Student: The target is an Amphi-Trp domain-containing protein from Haloplanus, possibly just one domain of it. Its site spans helix, strand and loop residues.

Target sequence: MPESPTPDDDRTTISDEDFAEEYHVSAAEAGKFLTAVGERLQAGDDVTLSGDDWELDFAYREPVELEVEHVGGADPELEIELELSAAGDSDSTPNIG

Starting nanobody: QVQLQESGGGLVQPGGSLRLSCAASGFTMSKYAMSWVRQAPGEGREWVSGISATGSVTDYADSVKGRFTIARDNVKNTLYLLMDSLKSDDTAVYYCAKEDAIQILWYSLYSLSWGQGTQVTVSS

In silico complex, binder last:
Amino acid sequence: MPESPTPDDDRTTISDEDFAEEYHVSAAEAGKFLTAVGERLQAGDDVTLSGDDWELDFAYREPVELEVEHVGGADPELEIELELSAAGDSDSTPNIG
Amino acid sequence: QVQLQESGGGLVQPGGSLRLSCAASGFTMSKYAMSWVRQAPGEGREWVSGISATGSVTDYADSVKGRFTIARDNVKNTLYLLMDSLKSDDTAVYYCAKEDAIQILWYSLYSLSWGQGTQVTVSS
């Protein structure tokens, strides 16, 4: 009999609530994550992400937003942002207001 | 109906080599990262190696780095683990695993679909 499986019963499935998680990782670790995201986008499939205590499955619609921002000054930063919008899984009619 | 069937295990002397294979069916293997995970007798499962869906990125646990090579053949839907310079500490059941979700950290064992396992025994 194998040892106990990983404890999945403490994990949170993110669905309709606001969620934010921040990671401080090496560039190599970030690169592996971004490679996996890129491969799913090229395949045109949903994005399912898994952290230590959470999981998120996201179906998105085209187009996606890709933003590159450089902030200059004394402590310059480069930001690369990808934004996926929901496929409208329960609301296919646009609001007219 | 994900099916993963490992083969190629066996008894080998220290310093020897083995090639493990994993035949995948029931899903499009080229869409998913894959990994090898092992379980030594009386211990929990340990992530060994992972490979991105296209094969462009690979990584290894420190305990096997430089000795093991992960590879995939997306035409044949087959994952491989080439094991060289085997040690007694490598004795374990080796599992092929499909990543059901993109892992923030590749050594995670959550959200995986598992194969049946193949026994590798390194003994003099």
């Amino acid at each position: 009999m194998p040892e106990s499986p990983t404890p999945d019963d403490d994990r949170t499935t993110i669905s309709d609530e606001d969620f934010a998680e921040e990671y401080h990782v090496s560039a190599a670790e970030a690169g592996k994550f971004l490679t996996a995201v890129g491969e799913r986008l090229q395949a045109g499939d949903d994005v399912t992400l898994s952290g230590d205590d959470w999981e998120l499955d996201f179906a998105y619609r085209e187009p996606v937003e890709l933003e590159v921002e450089h902030v200059g000054g004394a402590d310059p930063e480069l930001e690369i942002e990808l934004e996926l919008s929901a496929a409208g899984d329960s609301d296919s009619t646009p609001n007219i207001g | 109906q994900v099916q993963l069937q490992e083969s190629g295990g066996g008894l080998v002397q220290p310093g020897g080599s083995l090639r493990l294979s994993c035949a995948a069916s029931g899903f499009t293997m080229s869409k998913y990262a894959m990994s090898w995970v092992r379980q030594a007798p009386g211990e929990g499962r340990e992530w060994v190696s992972g490979i991105s869906a296209t094969g462009s990125v690979t990584d290894y646990a420190d305990s096997v780095k430089g000795r093991f090579t992960i590879a995939r053949d997306n035409v044949k839907n087959t994952l491989y683990l080439l094991m060289d310079s085997l040690k007694s500490d490598d004795t374990a059941v080796y599992y092929c695993a499909k990543e059901d979700a993109i892992q923030i950290l590749w050594y995670s064992l959550y959200s995986l679909s598992w194969g049946q396992g193949t026994q590798v025994t390194v003994s003099s």

How do they meet?

Tutor: Every structure and binding outcome here is computed, not measured. Numbering runs sequentially along each chain, without an antibody scheme.

The binder's CDR2 loop hydrogen-bonds to target Glu39. In CDR3, Ile102 and Ile104 pair their backbones with a target strand and rest their side chains on hydrophobic residues. Each mutant is made from and compared with the best binder so far, the baseline.

Student: What do Q103P and W106F do? Binder Gln103 grazes target Phe33 and Ser50, while Trp106 lies against target Lys32.

Tutor: The modelled interface improves, and both edits enter the baseline. The new residues keep those contacts. Binder Ala101 and Trp114 gain target Glu55 and Pro5 respectively, though Ser111 loses its bond to target Ser50. Proline may stiffen the loop, but neither edit is isolated.

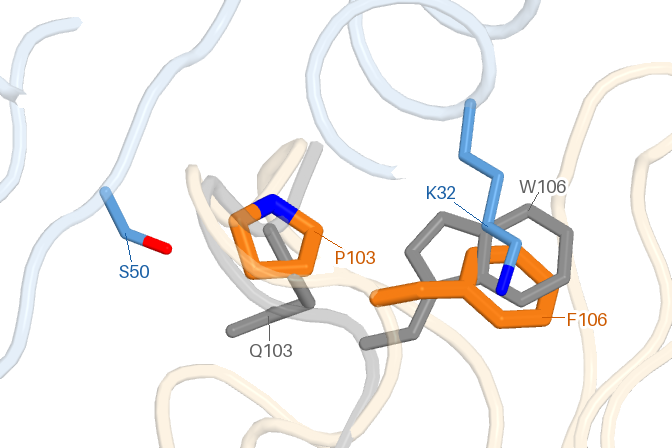
W106F and Q103P near target Lys32 and Ser50, with old side chains gray, new ones orange and target residues blue. Only one of the repeated predictions is pictured each time, with dashes for its possible hydrogen bonds; the text counts only contacts that most of the models share.

Student: And A53Y with L105N? Binder Ala53 bonds through its backbone to target Glu39, and Leu105 touches target Glu29.

Tutor: Predicted binding is far weaker. No reliable pose emerges, so contacts cannot explain why.

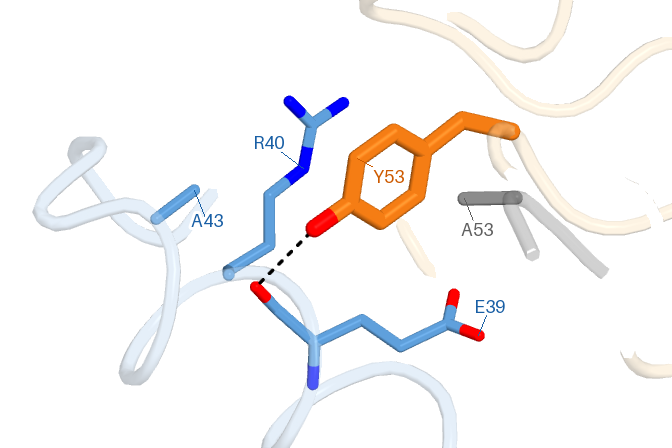
A53Y beside target Glu39, Arg40 and Ala43.

Student: What about Y110D and S111G? Binder Tyr110 rests on target Asp8, Arg11 and Asp52; Ser111 hydrogen-bonds to target Arg11 and Glu55.

Tutor: This mutant ranks worse. Aspartate brings a like charge near target Asp52, and glycine gives up serine's bonds. Either could be responsible.

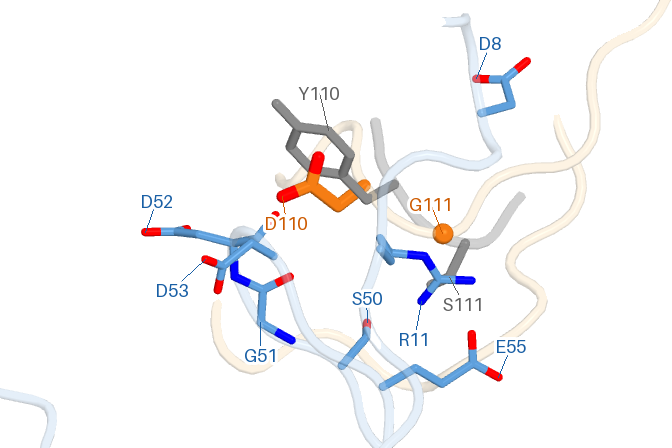
Y110D and S111G among target Arg11, Asp52 and Glu55.

Student: Take S56A, L105F and Y110N. Binder Ser56 skims target Thr35 and Glu39, while Leu105 and Tyr110 sit as before.

Tutor: Together they are predicted to strengthen binding, and all carry forward. Binder Ala56 stays marginal, Phe105 adds target Tyr23 and Val25, and Asn110 hydrogen-bonds to target Arg11 and the backbone of target Gly51 and Asp52. A neutral amide plausibly suits this loop of mixed charges, though the credit cannot be divided.

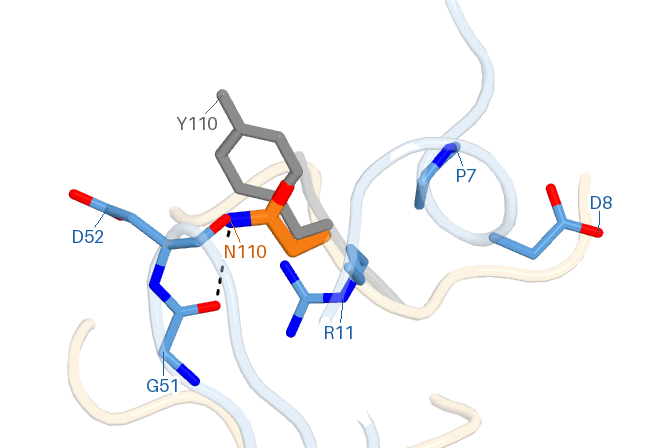
Y110N with target Arg11, Gly51 and Asp52.

Student: How about S52N, A101Y and I104V? Binder Ser52 bonds to target Glu39, Ala101 touches target Thr48, Leu49 and Glu55, and Ile104 sits among target Tyr23, Phe33 and Trp54.

Tutor: The modelled interface deteriorates. Binder Tyr101 adds target Ser50, but the shorter Val104 loses target Phe33 and Trp54. Binder Asn52 still holds target Glu39, while its neighbour Thr54 lets go. Those losses may outweigh the gains.

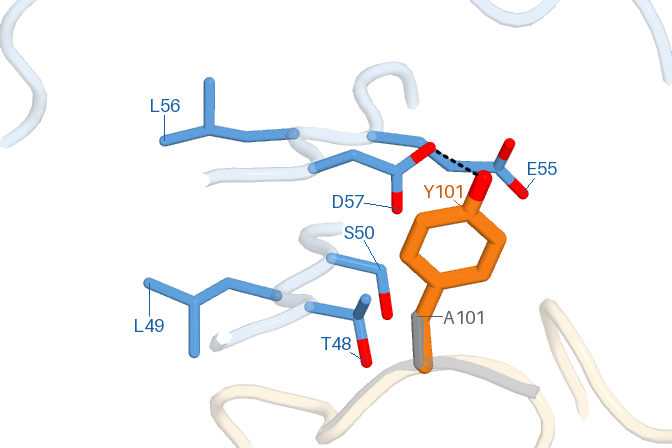
A101Y against target Thr48, Leu49, Ser50 and Glu55.

Student: What of I102W, I104W and S111H? Binder Ile102 nestles against target Phe33, Ala36, Val37 and Leu49; Ile104 has its aromatic partners and Ser111 its hydrogen bonds.

Tutor: The mutant ranks far worse, with no dependable placement. Two tryptophans may overfill the space the isoleucines occupy, but that is conjecture.

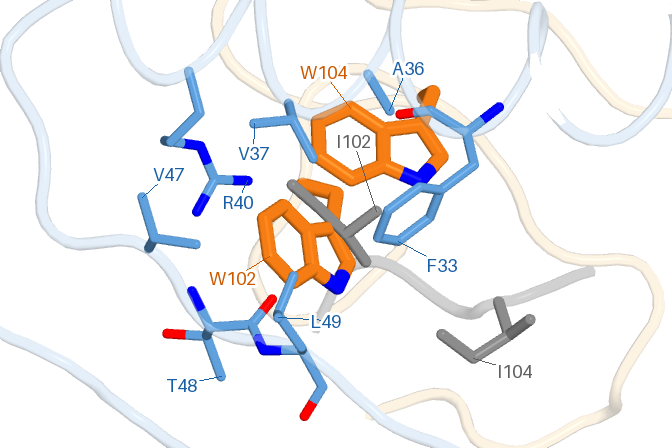
I102W and I104W laid onto the baseline's pose, near target Phe33, Ala36, Val37 and Leu49.

Student: Suppose A53Y comes with T58I? Binder Ala53 has its backbone bond to target Glu39, and Thr58 has no consistent partner.

Tutor: Predicted binding is weaker. Binder Tyr53 engages target Glu39 and Arg40, and Ile58 stays out of contact. The pose moves, however, and binder Glu99 loses its salt bridge to target Arg40. Accommodating the ring may disturb CDR3.

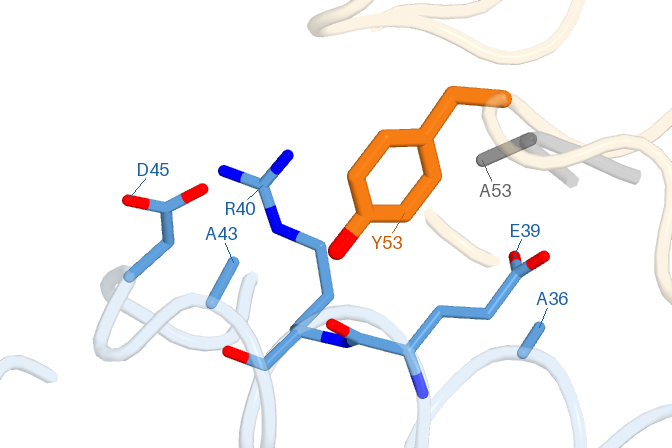
A53Y with target Ala36, Glu39 and Arg40.

Student: And F105L, F106W and S111N? Binder Phe105 covers target Tyr23, Val25 and Glu29, Phe106 meets target Lys32, and Ser111 bonds to target Arg11 and Glu55.

Tutor: The modelled interface deteriorates sharply. In a shifted pose, binder Leu105 keeps only target Glu29, Trp106 has no stable contact, and Asn111 bonds to target Arg11 but not Glu55. Leucine and tryptophan both served in earlier baselines, which casts suspicion on S111N without isolating it.

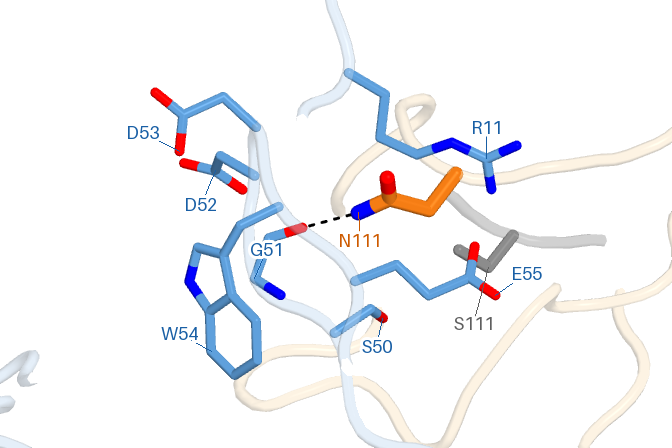
S111N near target Arg11, Ser50 and Glu55.

Student: What happens with A53Y and F105N? Binder Ala53 bonds to target Glu39, and Phe105 covers that same patch.

Tutor: The pair is predicted to weaken binding greatly. Without a trustworthy pose, the cause stays open.

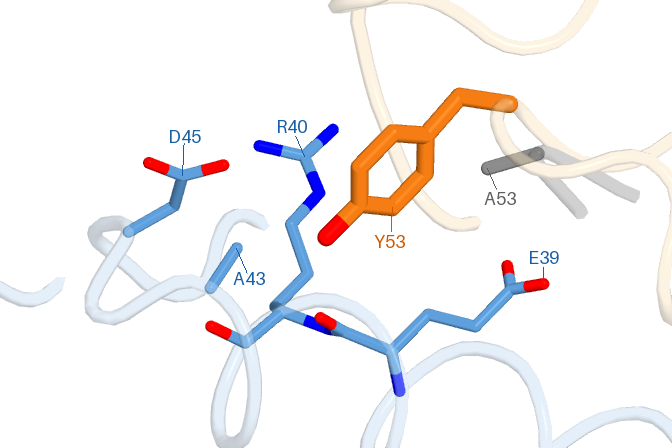
A53Y near target Glu39, Arg40 and Asp45.

Student: Consider S52Y and A101H. Binder Ser52 bonds to target Glu39, and Ala101 lies on the target's strands.

Tutor: This ranks far worse, and the binder finds no convincing position. Rings replace two small side chains, so crowding is possible.

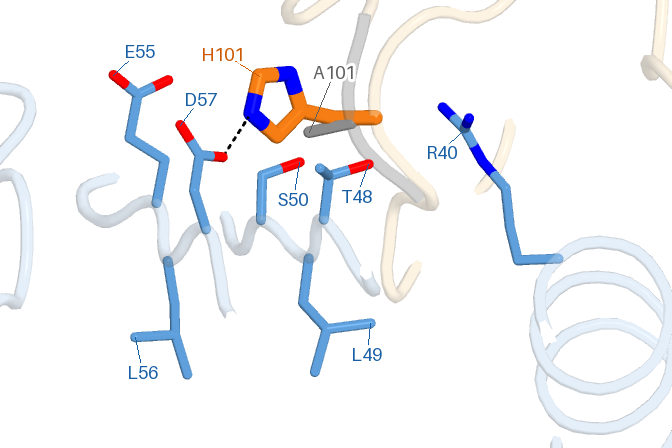
A101H beside target Thr48, Leu49 and Glu55.

Student: How do F105L and N110D fare? Binder Phe105 touches target Tyr23, Val25 and Glu29; Asn110 bonds to target Arg11, Gly51 and Asp52.

Tutor: Predicted binding is much weaker. Binder Leu105 retains only target Glu29. Binder Asp110 gains a salt bridge to target Arg11, but loses the bonds to the loop backbone and sits near target Asp52. Repulsion may matter, as it may for Y110D.

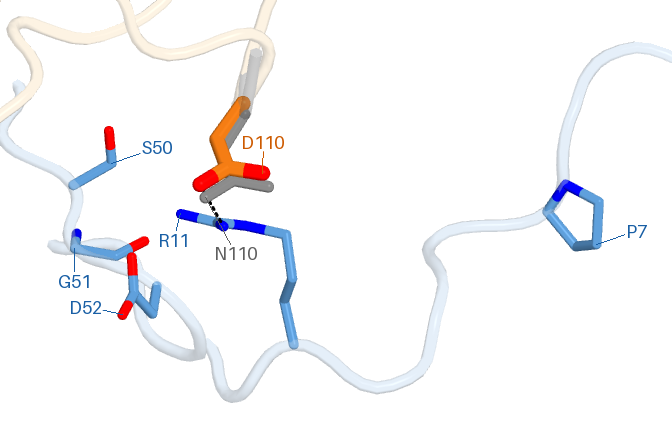
N110D among target Arg11, Gly51 and Asp52.

Student: What about S52Y, I104R and F105N? Binder Ser52 holds target Glu39, Ile104 meets the aromatic cluster, and Phe105 lies beside it.

Tutor: The mutant ranks far worse and has no credible pose. Burying arginine's charge among aromatics could be costly, though the other edits cloud that reading.

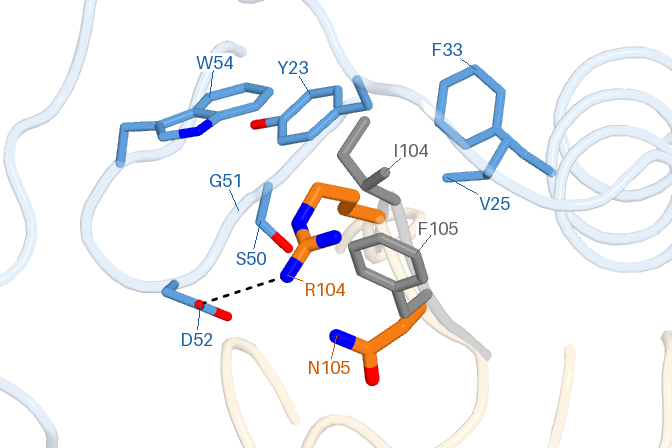
I104R and F105N near target Tyr23, Val25, Phe33 and Trp54.

Student: And S52D, E99D and P103E? Binder Ser52 bonds to target Glu39, Glu99 pairs with target Arg40, and Pro103 brushes target Phe33 and Ser50.

Tutor: They are predicted to weaken binding severely, leaving the pose uncertain. An already acidic target may repel the added negative charges.

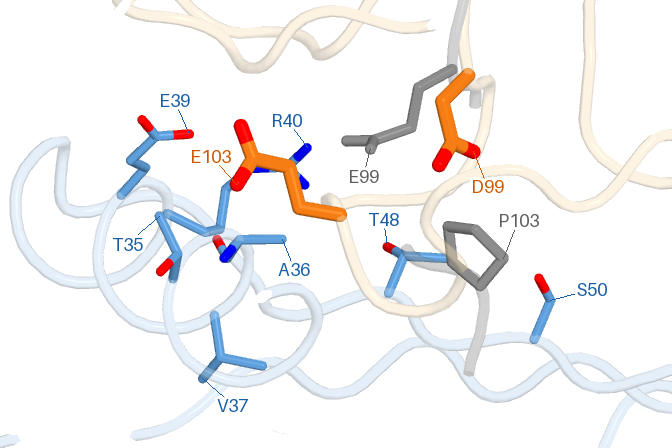
P103E and E99D laid onto the baseline's pose, near target Glu39, Arg40 and Ser50.

Student: Take V57H and N110E. Binder Val57 leans on target Lys32 and Thr35, and Asn110 has its loop bonds.

Tutor: The modelled interface deteriorates markedly. Binder His57 bonds to target Thr35 but leaves target Lys32, and Glu110 hardly reaches target Gly51 and Asp52. Losing the amide's bonds probably contributes.

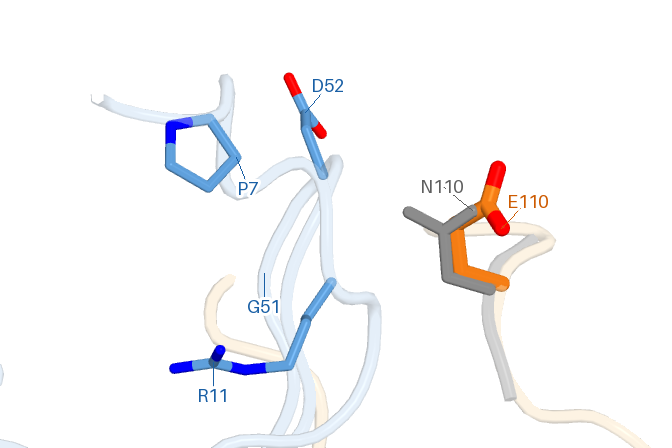
N110E with target Arg11, Gly51 and Asp52.

Student: What do A33I and F105N do? Binder Ala33 has no regular contact, while Phe105 covers target Tyr23, Val25 and Glu29.

Tutor: Predicted binding is stronger, and this becomes the baseline. Binder Ile33, in CDR1, reaches target Ala36, while Asn105 makes no lasting contact. Binder Lys31, Ala53 and Ile102 gain packing against target Asp45, Glu39 and Arg40 respectively. A closer fit along the helix may outweigh the lost ring. Evidently asparagine is tolerated here, despite the earlier mutants carrying it.

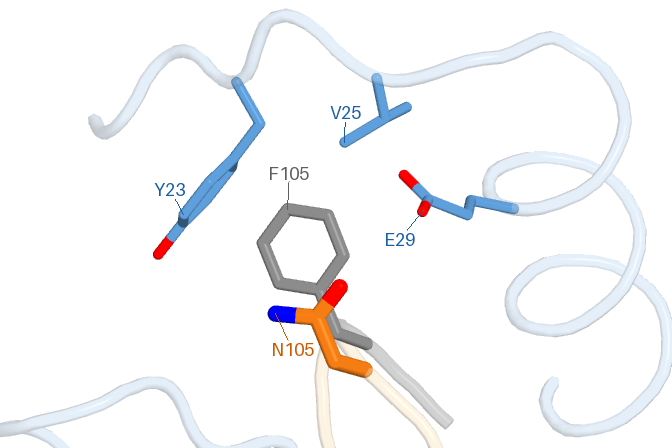
F105N beside target Tyr23, Val25 and Glu29.

Student: How about I33F and S111N? Binder Ile33 touches target Ala36, and Ser111 now bonds to target Asp8, Arg11 and Glu55.

Tutor: That ranks far worse. Binder Phe33 loses the helix contact, Asn111 makes none of serine's bonds, and Lys31 loses its salt bridge to target Asp45. Either replacement may be too large.

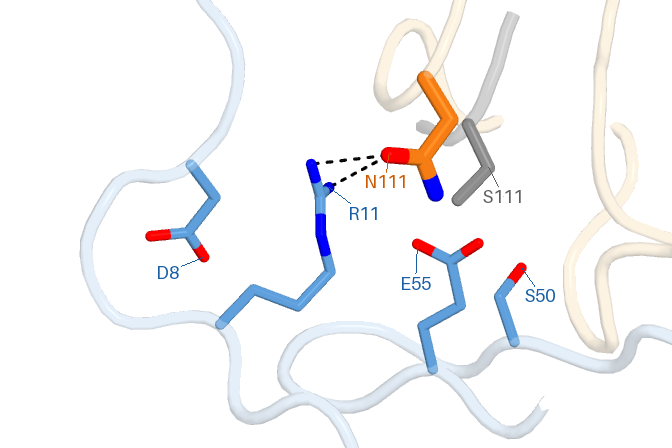
S111N among target Asp8, Arg11, Ser50 and Glu55.

Student: And Y32D with I104L? Binder Tyr32 grazes target Arg40, and Ile104 meets target Tyr23, Phe33 and Trp54.

Tutor: Predicted binding is far weaker. Binder Leu104 keeps the same partners, while Asp32 has none. Binder Ile33 and Phe106 lose target Ala36, and Glu99 loses its bridge to target Arg40. The harm may be indirect, and the contacts do not identify which edit causes it.

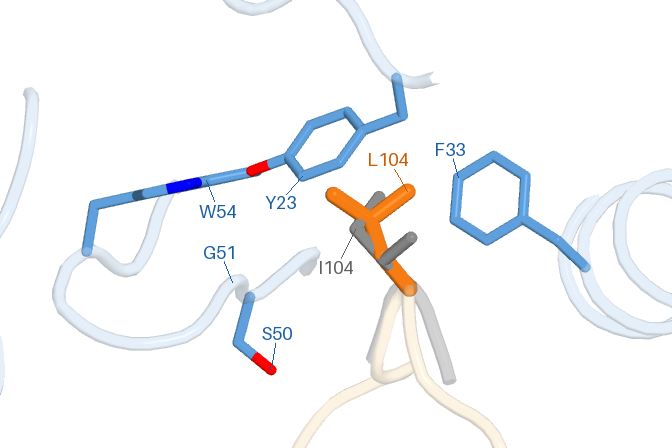
I104L against target Tyr23, Phe33 and Trp54.

Student: What of A101S and S111G? Binder Ala101 touches target Thr48, Leu49 and Glu55; Ser111 bonds to target Asp8, Arg11 and Glu55.

Tutor: The modelled interface deteriorates. Binder Ser101 gains a bond to target Ser50 but leaves target Glu55, and Gly111 only brushes target Asp8 and Arg11. The new bond seems not to repay the lost ones.

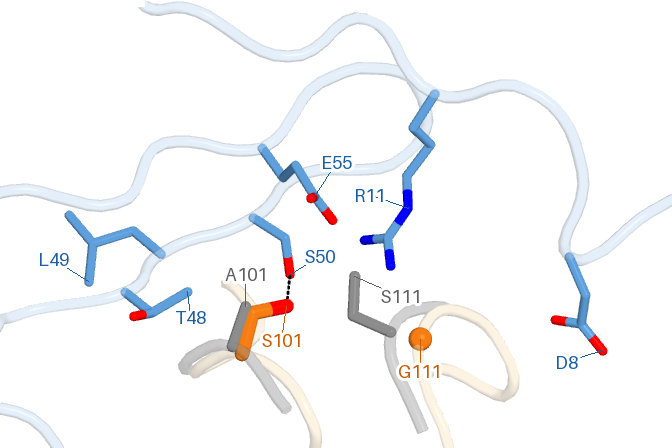
A101S and S111G near target Arg11, Ser50 and Glu55.

Student: Which design is best overall?

Tutor: The one carrying A33I, S56A, Q103P, L105N, W106F and Y110N. It ranks far better than the start, and its interface is confidently predicted.

Final sequence: QVQLQESGGGLVQPGGSLRLSCAASGFTMSKYIMSWVRQAPGEGREWVSGISATGAVTDYADSVKGRFTIARDNVKNTLYLLMDSLKSDDTAVYYCAKEDAIPINFYSLNSLSWGQGTQVTVSS

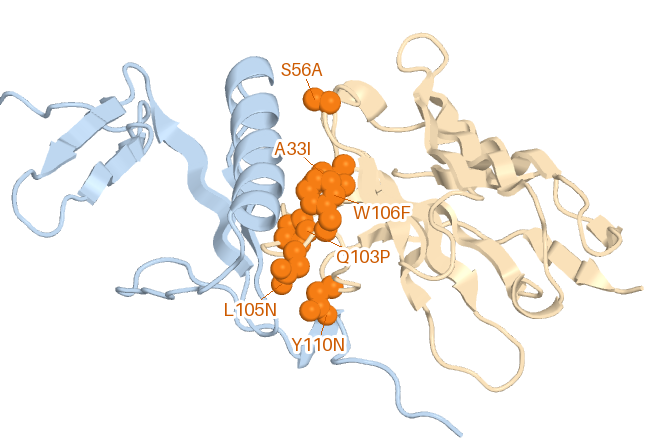
The final complex, with the target pale blue, the binder pale orange and side chains that differ from the start as orange spheres.

Student: So what does this target want from a binder?

Tutor: The predictions favor a hydrophobic centre of binder Ile102 and Ile104, backbone-paired with the target strand, beside a small Ala101. Along the target helix, they favor packing from binder Ile33, Val57 and Phe106, with Ser52, Ala53 and Thr54 bonding to target Glu39. Binder Lys31, Asp59 and Glu99 complement target Asp45, Lys32 and Arg40 respectively. Near target Arg11, the neutral, polar binder residues Asn110 and Ser111 are preferred, while binder position 105 need not make contact.

Because the edits come in groups, the cautions are inferences. The predictions favor avoiding acids at binder position 110, replacements for Ser111 or Ile104, and bulky rings at binder positions 33, 52, 53, 101 and 102.